# Side-chain variants of a minibinder against a DUF4189 domain-containing protein

The site on this DUF4189 domain-containing protein from Pseudomonadota poses a mixed chemical problem. A helical binder must cover hydrophobic strand residues while accommodating the exposed backbone and basic side chains of adjacent glycine-rich loops. All structures and effects on binding described here come from a prediction model, not from measurement.

Target sequence: MKTTVFLAVWLAASMGSAGAAAQTRCPSGVQAGGAQCLPDDEAAAPPRPTGEWVKTWGAMVSSNAGRGAWTSSGKTTEEAAREDALGKCRATGVRDCVVDMAYFNQCAAVAGANGGKAGSIDTGKDESVASQRAVESCEKKAGSKCSVLFVECSRPLFVKY

Starting 76-residue binder: GPVTSAAEFNRMSDFFQEGAAAFERERRRFGADRPEGRRRRAELLRRFVPEFRRRFRGASPDALEWIIRRLAEEAA

Backbone model:
């Protein structure tokens, strides 16, 4: 399984203070806009962020005996995603629930063989890529045509301050 | 083509497990390999499949067919 991580880069570069100098008003006789006489400006502070992007986690759980699969997405921790999907599986009375994968900020898809039990799970940046990868993996394993059974995405969430 | 959402797939899995559990209860009660047990599971399947199709008619046809085939295998 690929666990390609799309890190939400939240590192705001602070404006460095090195070398910044206050500009002065033009002396008499010096042309405005020239190198020695730039308009007075206060170094504008970067806009303050109004929130931050947080990763969201999904998980997929199945019955080891092949009696179903359950999913979770949109959770703010991996543990929450795993526990949610496990809880859904266990609530049905299944005793052999297994976490097949956990992922964040991407999509996961399951494909199944049209004429058998074979299946594959794969991830990708969007529904299309995840689905394509899952079908390709399934067809290589099965040696026959596969179809997408479902796809789910867990996308970054913007949380306001 | 259209694909089944994860939320709908979770509900399909829940309903599949209801069927699987019902088949397992029949196996325990009437025997897995006895003719009566097989007939009772087949009768359950005949009732369960139309309900499955009706409840999840919005799912992709491929996903629905795959799961119904799995359900029939579970009943056997």
């Amino acid at each position: 399984m690929k666990t390609t991580v799309f890190l939400a880069v939240w590192l705001a570069a602070s404006m460095g203070s090195a070398g910044a100098a206050a500009q002065t008003r033009c002396p008499s006789g010096v042309q405005a806009g020239g190198a020695q006489c730039l308009p007075d400006d206060e170094a504008a502070a970067p806009p303050r962020p109004t929130g931050e992007w947080v990763k969201t986690w999904g998980a997929m759980v199945s019955s080891n005996a092949g009696r179903g699969a359950w999913t979770s997405s949109g959770k703010t921790t991996e543990e929450a995603a795993r526990e949610d999907a496990l809880g859904k599986c266990r609530a049905t009375g299944v005793r052999d629930c297994v976490v097949d994968m956990a992922y964040f900020n991407q999509c996961a898809a399951v494909a199944g063989a049209n004429g058998g039990k074979a299946g594959s799970i794969d991830t990708g940046k969007d529904e299309s890529v995840a689905s394509q990868r899952a079908v390709e993996s399934c067809e290589k394993k099965a040696g026959s045509k596969c179809s997408v059974l479902f796809v789910e995405c867990s996308r970054p969430l913007f949380v306001k301050y | 083509g259209p694909v089944t959402s994860a939320a709908e797939f979770n509900r399909m899995s829940d309903f599949f497990q209801e069927g699987a559990a019902a088949f397992e209860r029949e196996r325990r009660r009437f025997g897995a390999d006895r003719p009566e047990g097989r007939r009772r599971r087949a009768e359950l399947l005949r009732r369960f499949v139309p309900e499955f199709r009706r409840r999840f008619r919005g799912a992709s046809p491929d996903a629905l067919e795959w799961i119904i085939r799995r359900l029939a295998e579970e009943a056997a």

The binder engages mainly through helices 1 and 3. Each candidate is made from, and compared with, the running best. Residues belong to the binder unless marked as the target's.

## 1. p.Phe16Leu/p.Glu74Ala

This double mutant is a far better predicted binder than the start. In helix 1, Leu16 rests against target Arg67 as phenylalanine did, while in helix 3, Ala74 gives up a salt bridge to that arginine. Among other shifts, Phe9 reaches target Leu149, Ser13 meets target Gly68, and Arg70 replaces Arg69 in bonding to the target Gly116 backbone. The helices may seat better, but neither mutation can be credited alone. Both are carried forward.

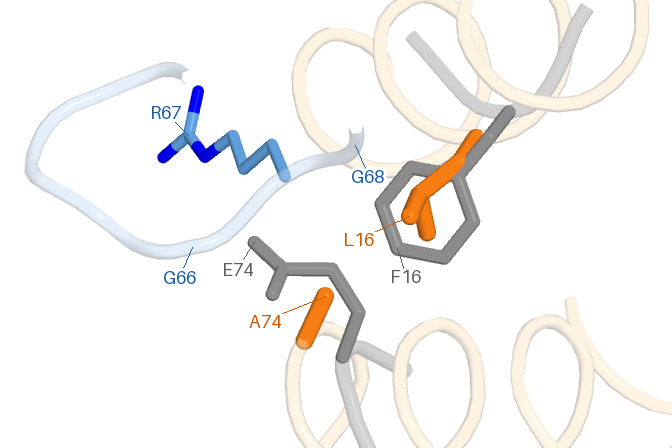
Mutations p.Phe16Leu/p.Glu74Ala near target Gly66, Arg67 and Gly68, with old side chains gray, new ones orange and target residues blue. In every panel, a dashed line is a polar contact in that particular model; the text counts only contacts that most of the models share.

## 2. p.Asn10Leu

Predicted affinity falls sharply with p.Asn10Leu. Asn10, in helix 1, lies against target Trp70 and hydrogen-bonds to the backbone and side chain of target Thr71. Leucine is similar in size but cannot form these bonds, which may explain why the candidate is not reliably placed on the target.

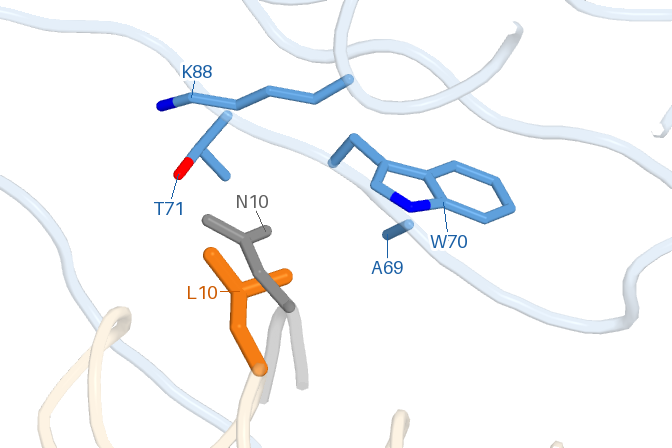
Mutation p.Asn10Leu with target Ala69, Trp70, Thr71 and Lys88.

## 3. p.Phe9Ala

The p.Phe9Ala candidate is far inferior by the score. The Phe9 ring projects from helix 1 onto target strand residues Ala69, Leu149 and Phe150. A methyl group presumably leaves this hydrophobic patch uncovered, and the binding mode becomes uncertain.

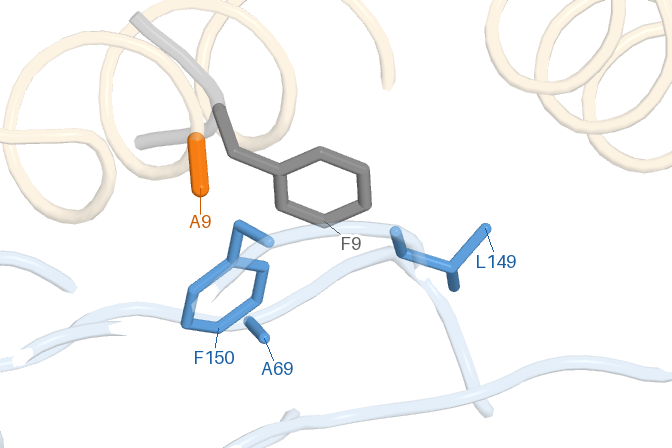
The p.Phe9Ala variant laid onto the earlier design's pose, with target Ala69, Leu149 and Phe150.

## 4. p.Ala21Arg

With p.Ala21Arg, predicted affinity rises. Ala21 in helix 1 has no persistent partner, whereas the long arginine side chain hydrogen-bonds to the backbone of Thr92 in a target helix. This added reach plausibly accounts for the gain, and Arg21 joins the running best.

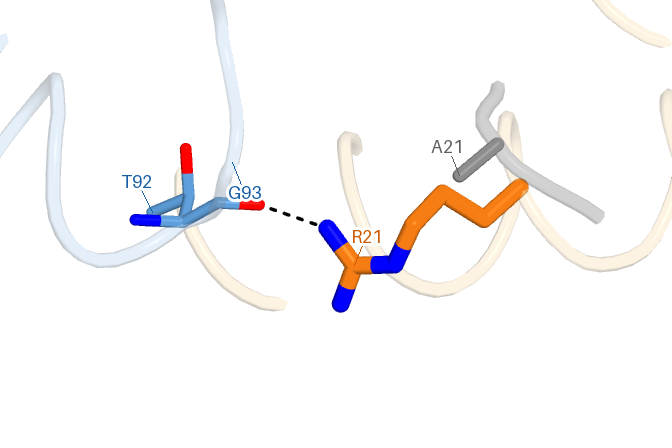
Mutation p.Ala21Arg beside target Thr92 and Gly93.

## 5. p.Asn10Gln

The p.Asn10Gln candidate underperforms in silico. Glutamine keeps the contact with target Trp70 and the bond to the target Thr71 backbone, but loses the bond to that threonine's hydroxyl. Its extra methylene probably puts the amide out of register.

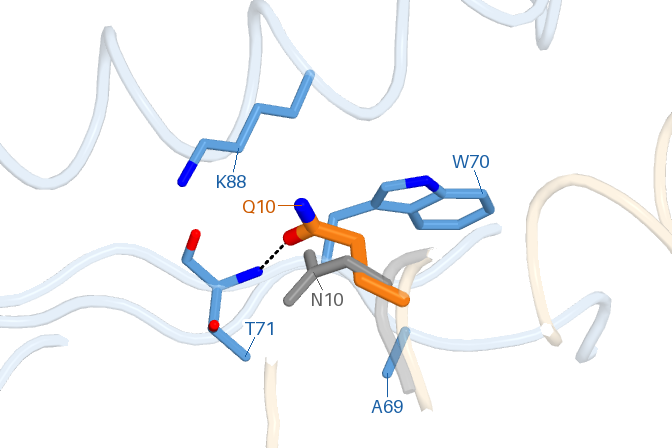
Mutation p.Asn10Gln with target Ala69, Trp70, Thr71 and Lys88.

## 6. p.Leu16Gln

Predicted affinity is lower with p.Leu16Gln. Leu16 here only grazes the target loop from Gly66 to Gly68, while glutamine bonds to the target Gly66 backbone and leans on target Arg67. However, the side-chain hydrogen bonds from Asn10 to target Thr71 and from Asp62 to target Ser147 disappear, perhaps outweighing the local gain.

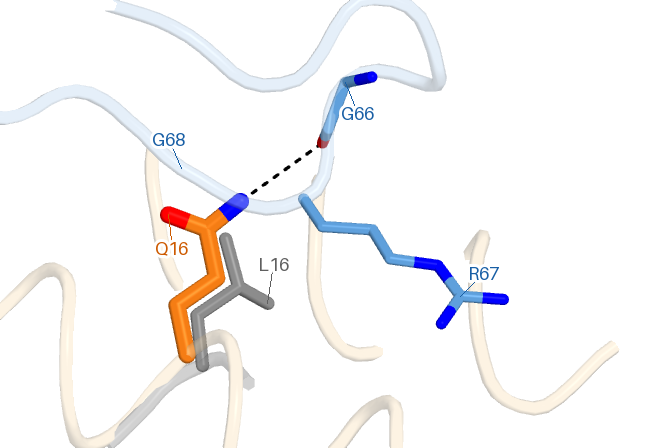
Mutation p.Leu16Gln beside target Gly66, Arg67 and Gly68.

## 7. p.Glu73Phe

Mutation p.Glu73Phe yields a much poorer predicted binder. Glu73, in helix 3, sits at the fringe of target Arg67 and Lys117, and phenylalanine merely brushes the arginine. These contacts hardly explain so large a drop, though losing a negative charge near basic loops may contribute.

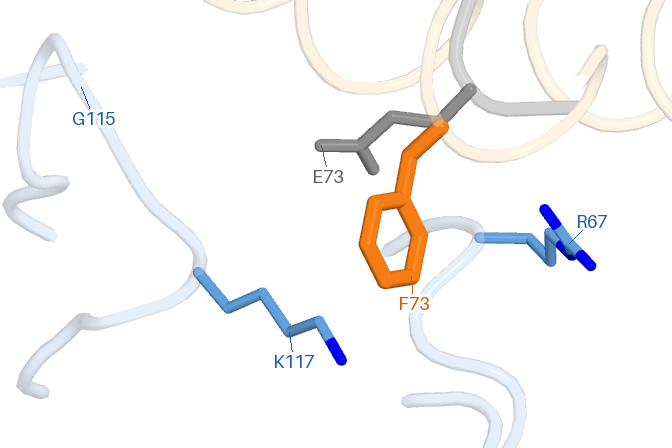
Mutation p.Glu73Phe with target Arg67, Gly115 and Lys117.

## 8. p.Leu16Pro

The p.Leu16Pro candidate underperforms severely in silico. Leucine's light touch on the target loop around Arg67 gives way to a complex with no dependable arrangement. Proline lacks a backbone amide hydrogen and likely distorts helix 1, which carries much of the interface.

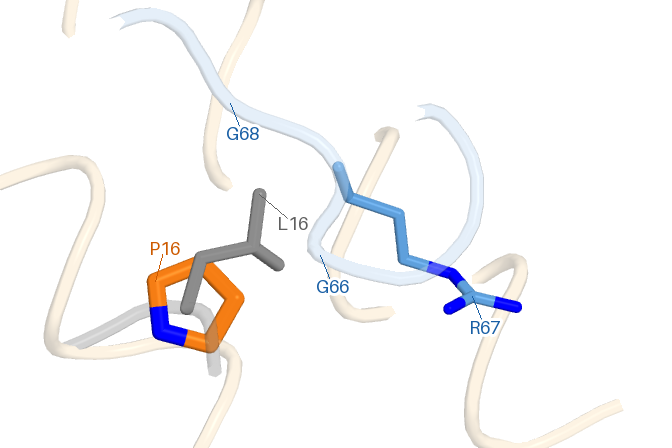
Mutation p.Leu16Pro beside target Gly66, Arg67 and Gly68.

## 9. p.Glu65Arg

The charge reversal p.Glu65Arg is inferior by the score. Neither residue at this helix 3 position holds a lasting contact with the target, so direct interactions do not explain the result.

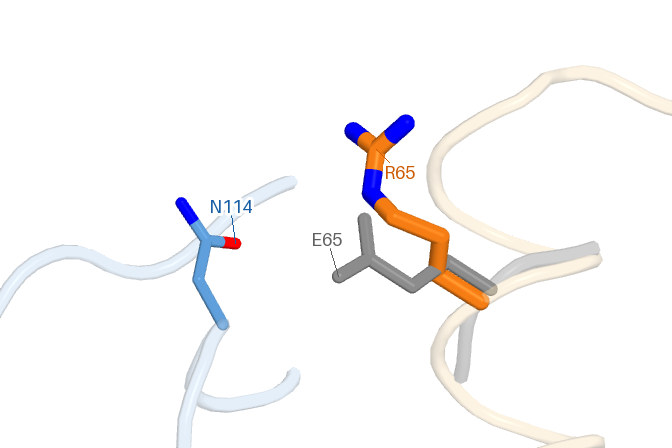
Mutation p.Glu65Arg with target Asn114.

## 10. p.Phe9Val

Predicted affinity is far lower with p.Phe9Val, and the binder finds no well-defined placement. Valine is hydrophobic but probably too short to span target Ala69, Leu149 and Phe150 as the ring does, consistent with the alanine result.

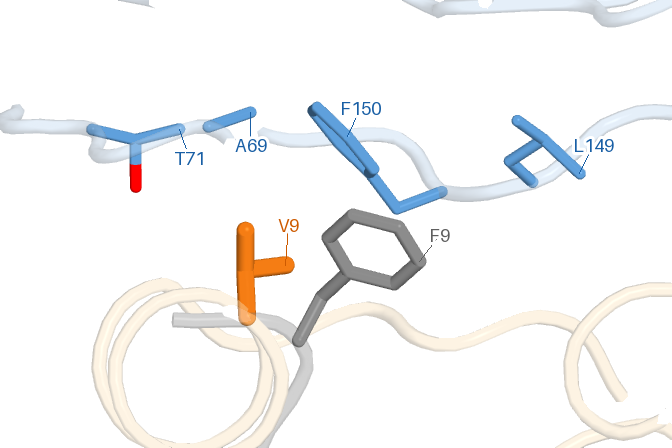
Mutation p.Phe9Val with target Ala69, Thr71, Leu149 and Phe150.

## 11. p.Val3Met/p.Asp14Tyr

Together, these mutations give a far poorer predicted binder. Residue 3, in the N-terminal loop, shifts from target Phe150 to target Val151. In helix 1, Tyr14 still touches target Thr92 but lacks aspartate's hydrogen bond to target Trp70. That loss is a plausible cause, although the two effects cannot be separated.

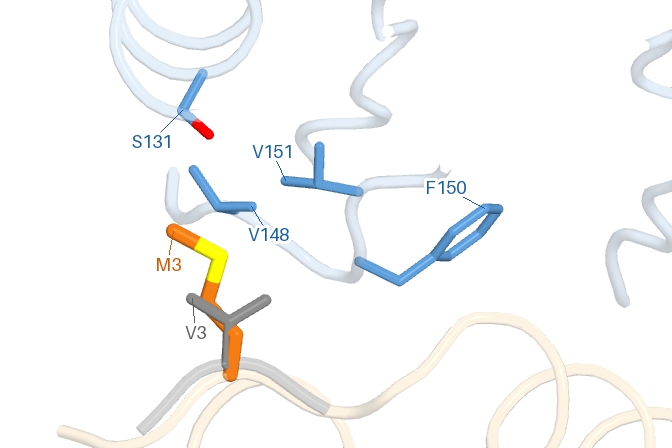
Mutation p.Val3Met with target Ser131, Val148, Phe150 and Val151.

## 12. p.Arg21Trp

With p.Arg21Trp, predicted affinity falls. Tryptophan settles against target Gly93 instead of bonding to the target Thr92 backbone, and Gln17 loses touch with target Trp70. A flexible hydrogen-bond donor seems to suit this spot better than aromatic bulk.

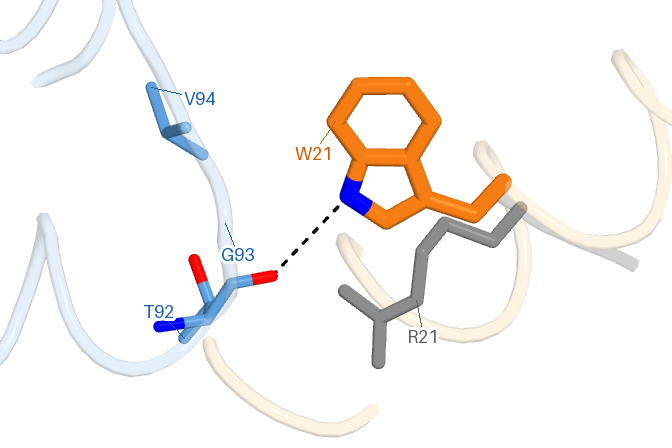
Mutation p.Arg21Trp beside target Thr92, Gly93 and Val94.

## 13. p.Gln17His

The p.Gln17His candidate is a poorer predicted binder. Gln17, in helix 1, lies across target Trp70, Thr92 and Val94. Histidine leaves the tryptophan, while adding contact with target Gly93 and a bond to the target Thr92 backbone. Contact with the tryptophan may be worth more than these additions.

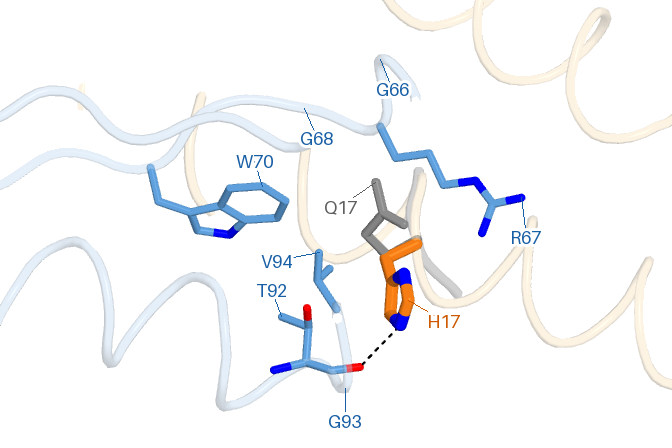
Mutation p.Gln17His among target residues including Trp70, Thr92, Gly93 and Val94.

## 14. p.Ala20Val

The p.Ala20Val candidate outperforms the running best in silico. Ala20 in helix 1 makes no consistent contact, and valine just skims target Arg67. A little extra nonpolar cover may help, but so faint a contact is not a full explanation. Val20 is carried forward.

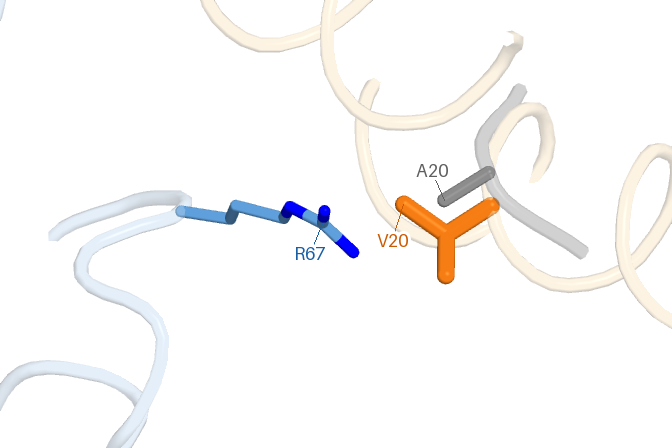
Mutation p.Ala20Val beside target Arg67.

## 15. p.Ala6Ser/p.Ser13Asn

This helix 1 pair is inferior by the score. Both positions keep their contacts, while Ser6 adds a hydrogen bond to target Glu152 and Asn13 adds packing against target Ala69. Val3 and Gln17 also gain contacts. However, Leu16 leaves target Arg67, and the side-chain bonds from Asn10 to target Thr71 and from Asp62 to target Ser147 are lost. One or both larger residues may displace the binder.

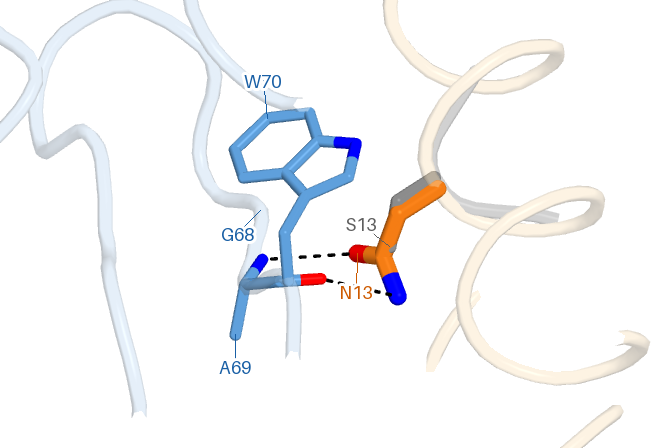
Mutation p.Ser13Asn with target Gly68, Ala69 and Trp70.

## 16. p.Thr4Ser

Predicted affinity is essentially unchanged by p.Thr4Ser. Either loop residue only skirts target Leu149, Phe150 and Val151, so threonine's methyl appears dispensable. Elsewhere, Val3 picks up target Val148 and Arg69 releases target Gly115. The running best retains Thr4.

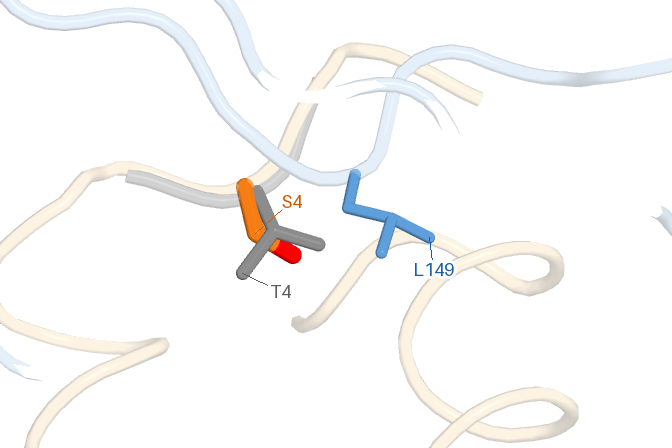
Mutation p.Thr4Ser beside target Leu149.

## 17. p.Leu16Phe/p.Asp62Ser

Predicted affinity falls steeply with this pair. Phe16 contacts target Arg67 as leucine does, but Ser62 in helix 3 forfeits aspartate's hydrogen bond to target Ser147. Ser13 also parts from target Gly68, and Arg69 loses its bond to the target Ala113 backbone. Crowding at position 16, weaker anchoring at position 62, or both could be responsible.

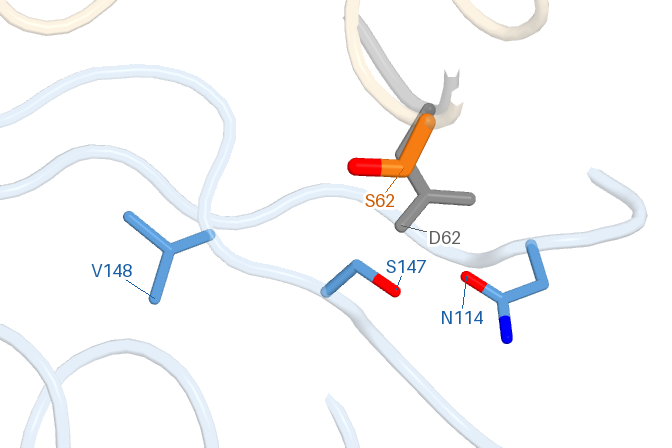
Mutation p.Asp62Ser with target Asn114, Ser147 and Val148.

## The best design and what the predictions favor

Candidate 14, carrying p.Phe16Leu/p.Ala20Val/p.Ala21Arg/p.Glu74Ala, is the best overall. It is a far better predicted binder than the start, with a confidently modelled interface.

Final sequence: GPVTSAAEFNRMSDFLQEGVRAFERERRRFGADRPEGRRRRAELLRRFVPEFRRRFRGASPDALEWIIRRLAEAAA

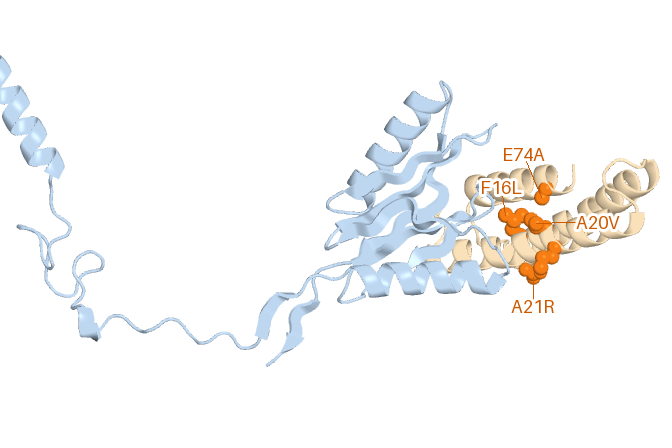
The final complex, with the target pale blue, the binder pale orange and side chains that differ from the start as orange spheres.

The predictions favor a helix 1 anchored by a large aromatic residue at position 9, over target Ala69, Leu149 and Phe150, and a short amide at position 10, bonded to target Thr71. Toward the target's Thr92 they prefer glutamine at 17 and a long donor, arginine, at 21. Near target Arg67 they favor leucine at 16, valine at 20 and glutamate at 73.

Small residues at 6, 13 and 74, and aspartates at 14 and 62 bonded to target Trp70 and Ser147 respectively, are supported only by paired mutations. In helix 3, Trp66 covers target Gly112 and Leu149, and Arg69 and Arg70 bond to target backbone, though none is varied here.

The predictions argue against shrinking Phe9, replacing Asn10 with a longer or nonpolar residue, putting proline within helix 1, or exchanging Glu65 for arginine or Glu73 for phenylalanine. They also disfavor adding a hydrogen bond at the expense of established contacts.